Student: What stands out on this target, a carrier domain-containing protein from Pseudomonadota, is the serine of its Asp-Ser-Leu motif, the residue that holds the phosphopantetheine arm in carrier proteins. The binder is a nanobody. Here are the two starting sequences.
Target: MSDNSMAVTENKIKEIVEVALDKELDEFSMSANFYEEYEMDSLGAVALLVEMQKGFKVKVPEAEMPKILTGNDLRELIVKLIRNKNDADGK
Starting nanobody: EVQLVESGGGQVETGGSLRLSCQASGSTSSILFTAWFRQRPGKEREFVATIDSSDGRTTYGSSVKGRFTISRDNAKSTVYLQMNSLKPEDTAVYYCYARMRTSYSWGQGTQVTVSS
What surrounds that serine, and how does the nanobody meet it?

Tutor: The serine is the target's Ser42, at the start of a helix, with the acidic Asp41 just before it in a loop. Tyr35 lies on one side, and a second patch runs through Glu62, Ala63, Met65, Pro66 and Lys67. On the binder, counting straight along the chain rather than by an antibody scheme, Asp52 in CDR2 hydrogen-bonds to Ser42, although it also sits near Asp41, which has the same charge. Arg57 forms a salt bridge with Asp41. Phe33 in CDR1 rests against Tyr35, Asp41, Ser42 and Ala45, while CDR3 covers Pro66. Everything we discuss, structures and outcomes alike, comes from a structural model: likely, perhaps, but not verified by experiment.

Student: Let's start in CDR3, where Tyr97 lies against the target's Pro66. What does Y97N do?

Tutor: Computed binding goes up sharply, so Asn97 is carried forward. The contact with Pro66 survives the swap, and two neighbours gain contacts: Arg99 now touches Pro66 as well, and Trp106 reaches Ala63. A smaller, polar side chain may leave those neighbours more room.

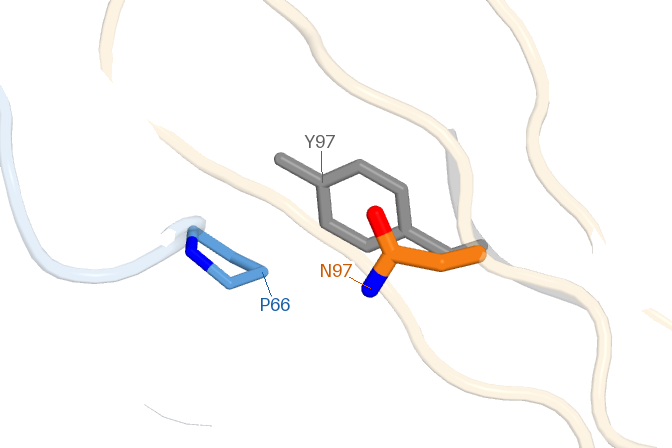
Y97N in close-up, with the old side chain in gray, the new one in orange and the target's Pro66 in blue. Throughout, dashed lines are the polar contacts of just the one model drawn; only those that persist from model to model count as bonds in the text.

Student: Next, CDR2. Asp52 bonds to Ser42 but has Asp41's negative charge nearby. What happens with D52E, which keeps the charge and lengthens the side chain?

Tutor: Predicted binding is stronger, and Glu52 joins the best design so far. The like charge near Asp41 remains. But where Asp52 had one hydrogen bond to Ser42's side chain, Glu52 bonds to both its side chain and its backbone, and rests against it too. The extra length probably helps it engage the serine more fully. This outweighs some losses: Phe33 lets go of Ala45, and Arg57 no longer touches Leu43.

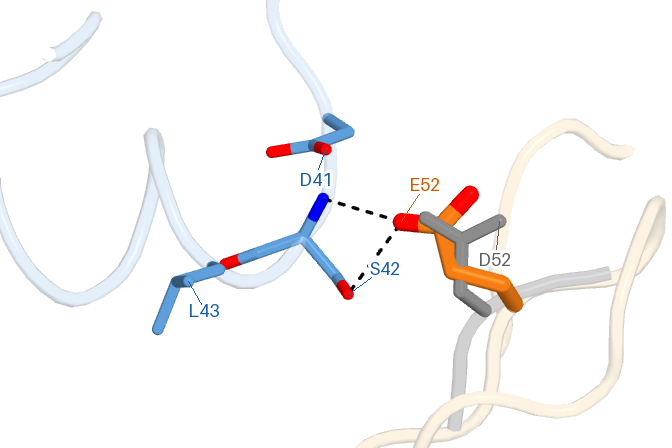
D52E in close-up, with the target's Asp41, Ser42 and Leu43.

Student: Back to CDR3. Arg99 touches Tyr35 and Pro66, and its side chain hydrogen-bonds to Pro66's backbone. How does R99H fare?

Tutor: It is expected to be a much weaker binder, so Arg99 stays. The contacts don't show why. His99 keeps everything Arg99 had, and framework residues Phe37 and Phe47 even gain contacts with Ala63, Met65 and Glu62. The only listed loss is Trp106's touch on Ala63, which seems small for so large a drop.

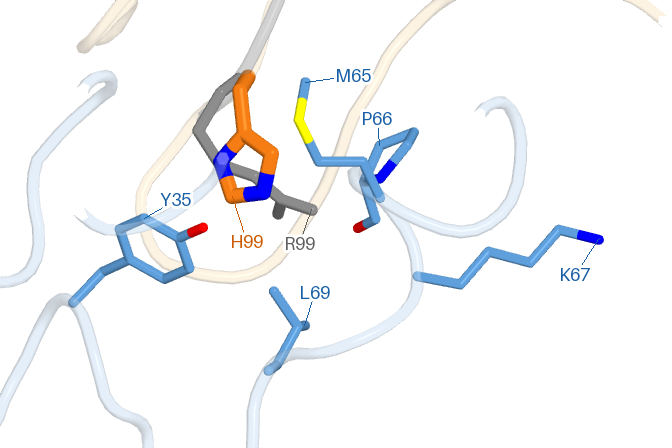
R99H in close-up, with the target's Tyr35, Met65, Pro66, Lys67 and Leu69.

Student: Tyr104, also in CDR3, lies across Pro66 and Lys67. What if it becomes a small aliphatic residue, Y104V?

Tutor: Computed binding goes down a long way, and the swap is dropped. Val104 still meets Pro66 but loses Lys67. Arg99 also loses Pro66, and Trp106 loses Ala63. Valine has no ring and far less surface, so it probably covers this patch poorly.

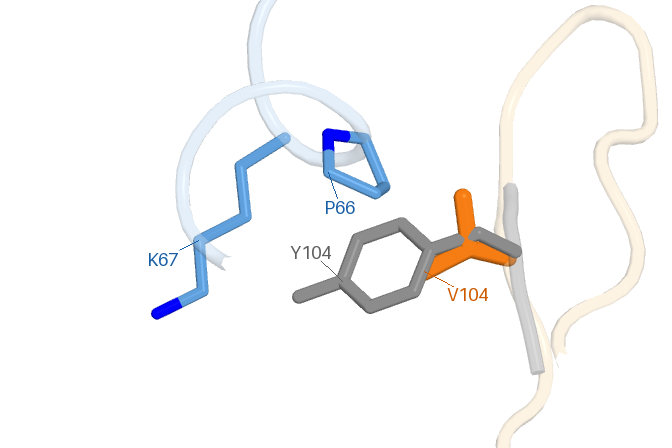
Y104V in close-up, with the target's Pro66 and Lys67.

Student: Now three swaps together: T50A, R99Q and T102S. Thr50 in CDR2 touches Ser42, Arg99 does what you described, and Thr102 in CDR3 only grazes Asn33, Glu36 and Leu69. What is the result?

Tutor: Predicted binding is stronger, and all three are carried forward. Ala50 nearly lets go of Ser42, Gln99 keeps all of Arg99's contacts, including the bond to Pro66's backbone, and Ser102 grazes the same residues as before. The gain shows up elsewhere: Phe33, Phe37 and Phe47 all close in on Met65. That greasy contact may account for the improvement, but the trial can't say which swap brings it about.

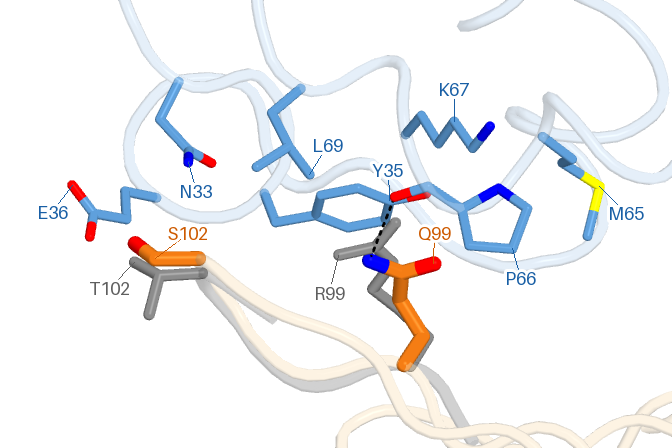
R99Q and T102S in close-up, with the target's Asn33, Tyr35, Glu36, Met65, Pro66, Lys67 and Leu69.

Student: Phe33 now touches Tyr35, Asp41, Ser42 and Met65. What about F33W, together with Q99K and S102T?

Tutor: This variant is expected to be a much weaker binder, and the best design so far is unchanged. The model can't settle on a reliable placement for it, so there are no new contacts to interpret. With three swaps made at once, none can be singled out.

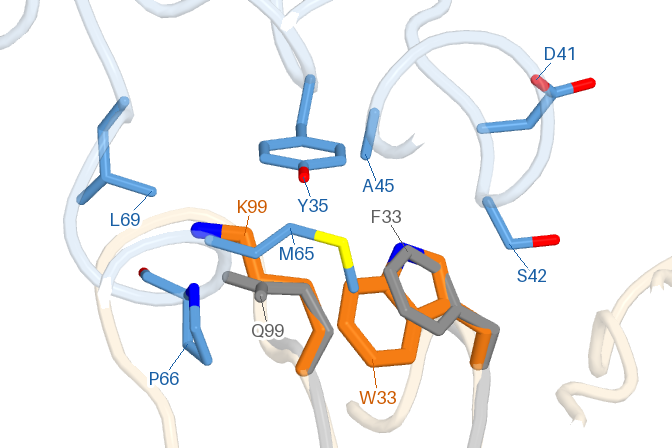
F33W and Q99K in close-up, the variant laid onto the earlier design's pose, with the target's Tyr35, Asp41, Ser42, Ala45, Met65, Pro66 and Leu69.

Student: Here is a gentler set: S30R in CDR1, where Ser30 has no steady contact with the target, plus R101K and Y104F in CDR3. Arg101 sits against Glu36, and its backbone hydrogen-bonds to Asn33. Does this trial change anything?

Tutor: Hardly: predicted binding stays about level, so the swaps are not adopted. Arg30 finds no steady partner either. Lys101 keeps both of Arg101's contacts, and Phe104 still covers Pro66 and Lys67. That makes sense if the positive charge at 101 and the ring at 104 matter more than the exact residue, though small opposing effects could be hidden in the sum.

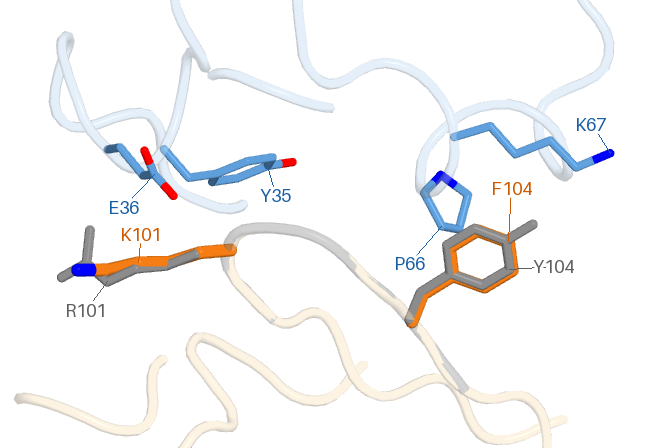
R101K and Y104F in close-up, with the target's Tyr35, Glu36, Pro66 and Lys67.

Student: Next, F33L, R57P and N97T together. Arg57 holds the salt bridge to Asp41, and Asn97 now only brushes Pro66. What follows?

Tutor: Computed binding falls steeply, and the set is rejected. Again the model finds no dependable pose. R57P must remove the positive charge that pairs with Asp41, and F33L removes a ring, but this trial alone can't divide the blame.

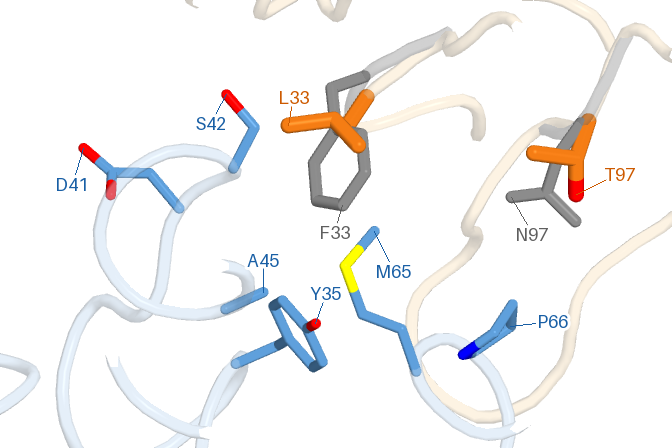
F33L and N97T in close-up, the variant laid onto the earlier design's pose, with the target's Tyr35, Asp41, Ser42, Ala45, Met65 and Pro66.

Student: Then let's test position 33 by itself. What does F33H do?

Tutor: Predicted binding is weaker, and Phe33 stays. His33 holds on to Tyr35 and Ser42 but loses Asp41 and Met65. Asn97 touches Pro66 more firmly, which doesn't make up for it. Histidine is aromatic but smaller and more polar, so it likely suits greasy Met65 less well.

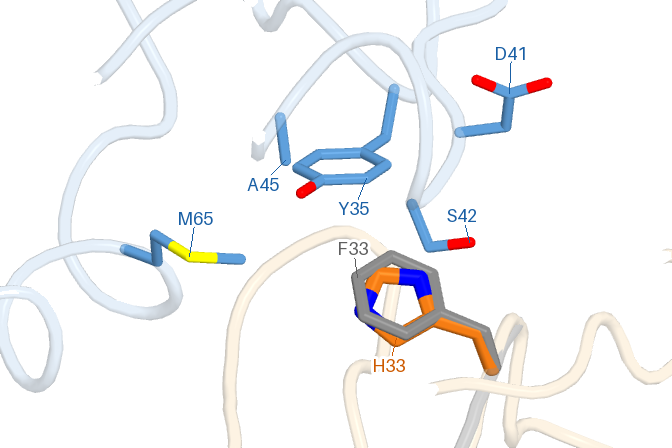
F33H in close-up, with the target's Tyr35, Asp41, Ser42, Ala45 and Met65.

Student: In CDR2, Thr59 hydrogen-bonds to Ser42 and rests on Leu43. What about T59P?

Tutor: It is expected to be a much weaker binder, so Thr59 is kept. Pro59 still touches Ser42 and Leu43, and Glu52 presses on Ser42 too, but the hydrogen bond is gone. Proline's side chain has no hydroxyl to make one, which is a plausible part of the cost.

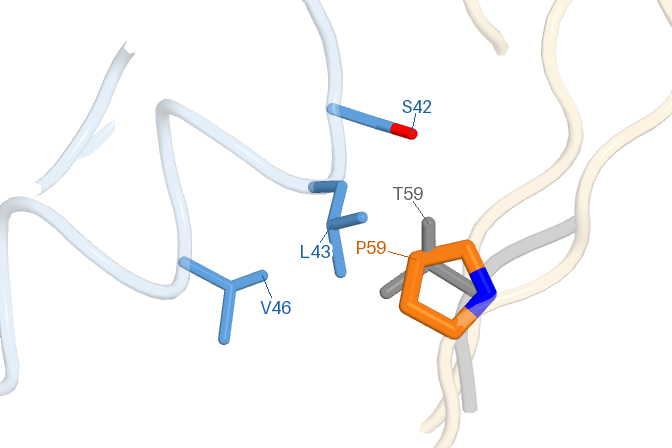
T59P in close-up, with the target's Ser42, Leu43 and Val46.

Student: Gln99 touches Tyr35 and Pro66 and bonds to Pro66's backbone. Would a large aromatic residue work there, as in Q99Y?

Tutor: Computed binding drops heavily, and Gln99 remains. The whole binder adopts a different pose, in which Tyr99 lies against Ala47 and hydrogen-bonds to Glu51, away from its old partners. The bulky ring may simply not fit where Gln99 sits.

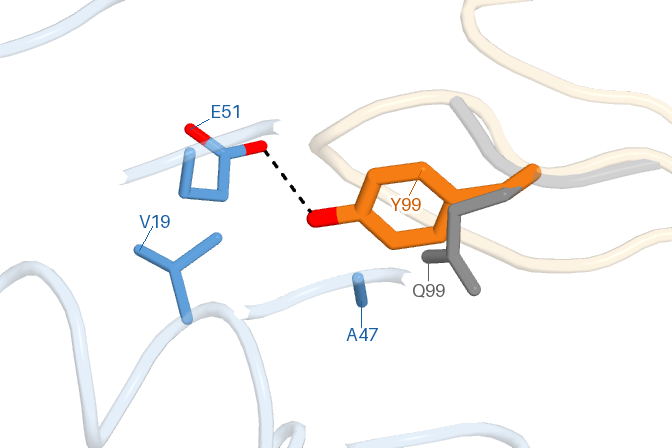
Q99Y in close-up, the old binder laid onto the new pose, with the target's Val19, Ala47 and Glu51.

Student: Another triple: L32T, R57Y and Y104W. Leu32 in CDR1 rests on Tyr35, and you've described the other two. How does it turn out?

Tutor: Predicted binding is much weaker, and nothing is carried forward. The model gives no trustworthy placement. The set removes a greasy side chain, a positive charge and a tyrosine all at once, so the result can't be pinned on any one of them.

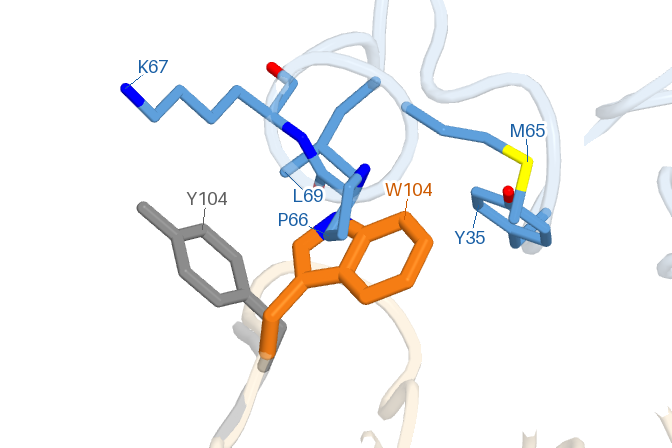
Y104W in close-up, the variant laid onto the earlier design's pose, with the target's Tyr35, Met65, Pro66, Lys67 and Leu69.

Student: Back to Thr59. Serine keeps the hydroxyl, so what does T59S do?

Tutor: It is expected to be a weaker binder, and threonine stays. Ser59 only grazes Ser42 and Leu43, and the hydrogen bond is no longer seen. So a hydroxyl alone isn't enough here; threonine's extra methyl group probably helps hold the contact.

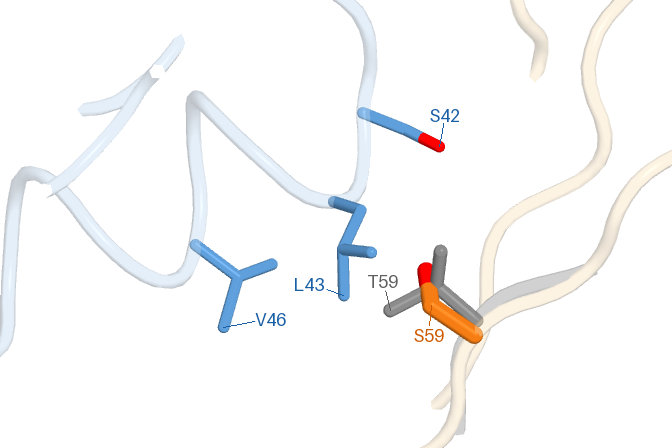
T59S in close-up, with the target's Ser42, Leu43 and Val46.

Student: F33L has appeared only in company. What happens when it is the sole swap?

Tutor: Computed binding goes down sharply, and Phe33 stays put. The model loses its confident placement from this change alone. Leucine is greasy but smaller and has no ring, so it likely can't replace phenylalanine among Tyr35, Asp41, Ser42 and Met65. F33L could therefore account for much of the earlier triple's fall, though R57P and N97T aren't cleared.

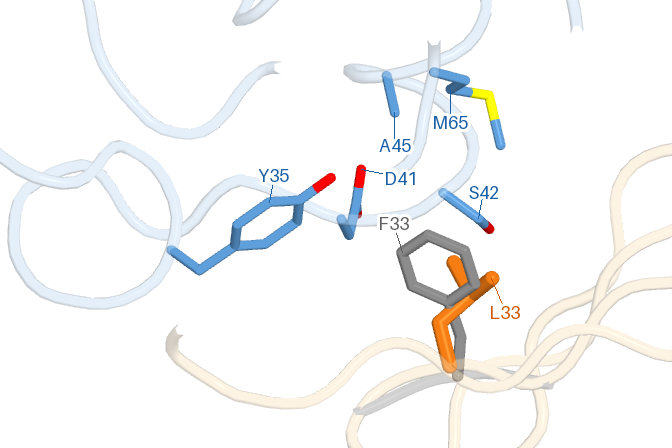
F33L in close-up, the variant laid onto the earlier design's pose, with the target's Tyr35, Asp41, Ser42, Ala45 and Met65.

Student: Now R57L, T59D and S103L. Ser103 in CDR3 only skims Leu69. What is the prediction?

Tutor: A much weaker binder, so the best design so far stands. No reliable pose emerges. R57L gives up the charge that pairs with Asp41, and T59D adds a negative charge to a neighbourhood that already has one. Either could hurt, but the trial doesn't separate them, or S103L.

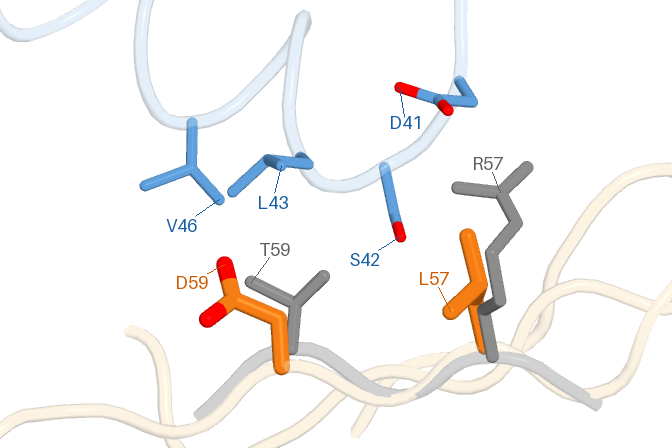
T59D and R57L in close-up, the variant laid onto the earlier design's pose, with the target's Asp41, Ser42, Leu43 and Val46.

Student: And L32F, which puts a ring against Tyr35?

Tutor: Predicted binding is weaker, and Leu32 is retained. Phe32 still rests on Tyr35, and Arg101 even gains a salt bridge with Glu36, while Trp106 loses Ala63. These contacts don't clearly explain the decline.

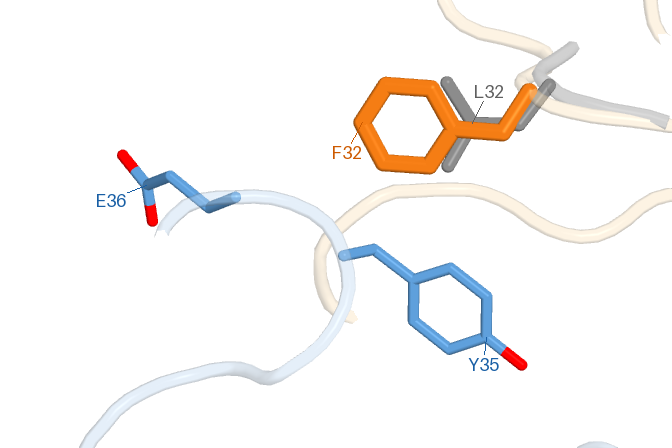
L32F in close-up, with the target's Tyr35 and Glu36.

Student: That was the last trial. Which design finishes as the overall best?

Tutor: The one carrying T50A, D52E, Y97N, R99Q and T102S, whose predicted binding is far stronger than the start's.
Final nanobody: EVQLVESGGGQVETGGSLRLSCQASGSTSSILFTAWFRQRPGKEREFVAAIESSDGRTTYGSSVKGRFTISRDNAKSTVYLQMNSLKPEDTAVYYCNAQMRSSYSWGQGTQVTVSS

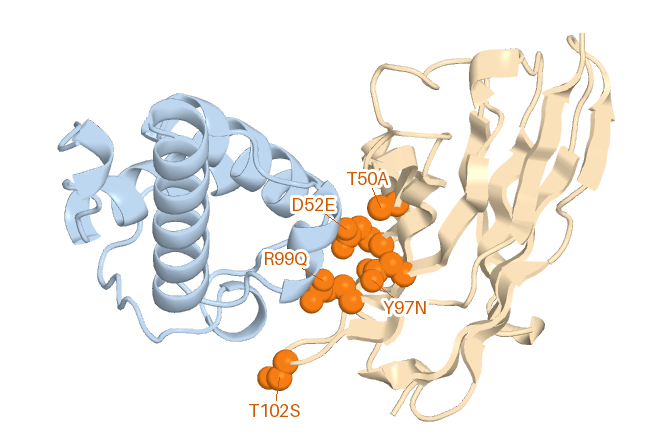
The whole final complex, with the target in pale blue, the binder in pale orange and the side chains that differ from the start as orange spheres.

Student: So what does this target want from a binder?

Tutor: Around Ser42 and Asp41, the predictions favor Glu52 over aspartate, despite the like charge nearby, and Thr59 over serine or proline. Arg57 supplies the positive partner for Asp41. Every trial that removes it falls far, but always alongside other swaps, so its importance is only inferred.

Between Tyr35 and Met65, the predictions favor phenylalanine at 33: leucine does far worse, histidine worse, and tryptophan is tested only in company. Leu32 is preferred to phenylalanine against Tyr35.

Over Pro66 and Lys67, position 104 appears to need a ring. Valine does far worse, phenylalanine looks tolerable within a mixed set, and tryptophan is never tested alone. Position 97 favors small, polar asparagine over tyrosine. At 99, glutamine does well as part of a set, while histidine in place of arginine, and tyrosine in place of glutamine, each bring a large predicted loss. At 101, a positive charge sits well beside Glu36, and lysine seems acceptable. Framework residues Phe37, Arg45, Phe47 and Trp106 complete the contact with Glu62, Ala63, Met65 and Pro66, but no trial changes them.

What to avoid, then, is shrinking the rings at 33 or 104, putting a bulky ring at 99, or disturbing Thr59. Keeping contacts isn't a guarantee either: R99H keeps its own and still falls far.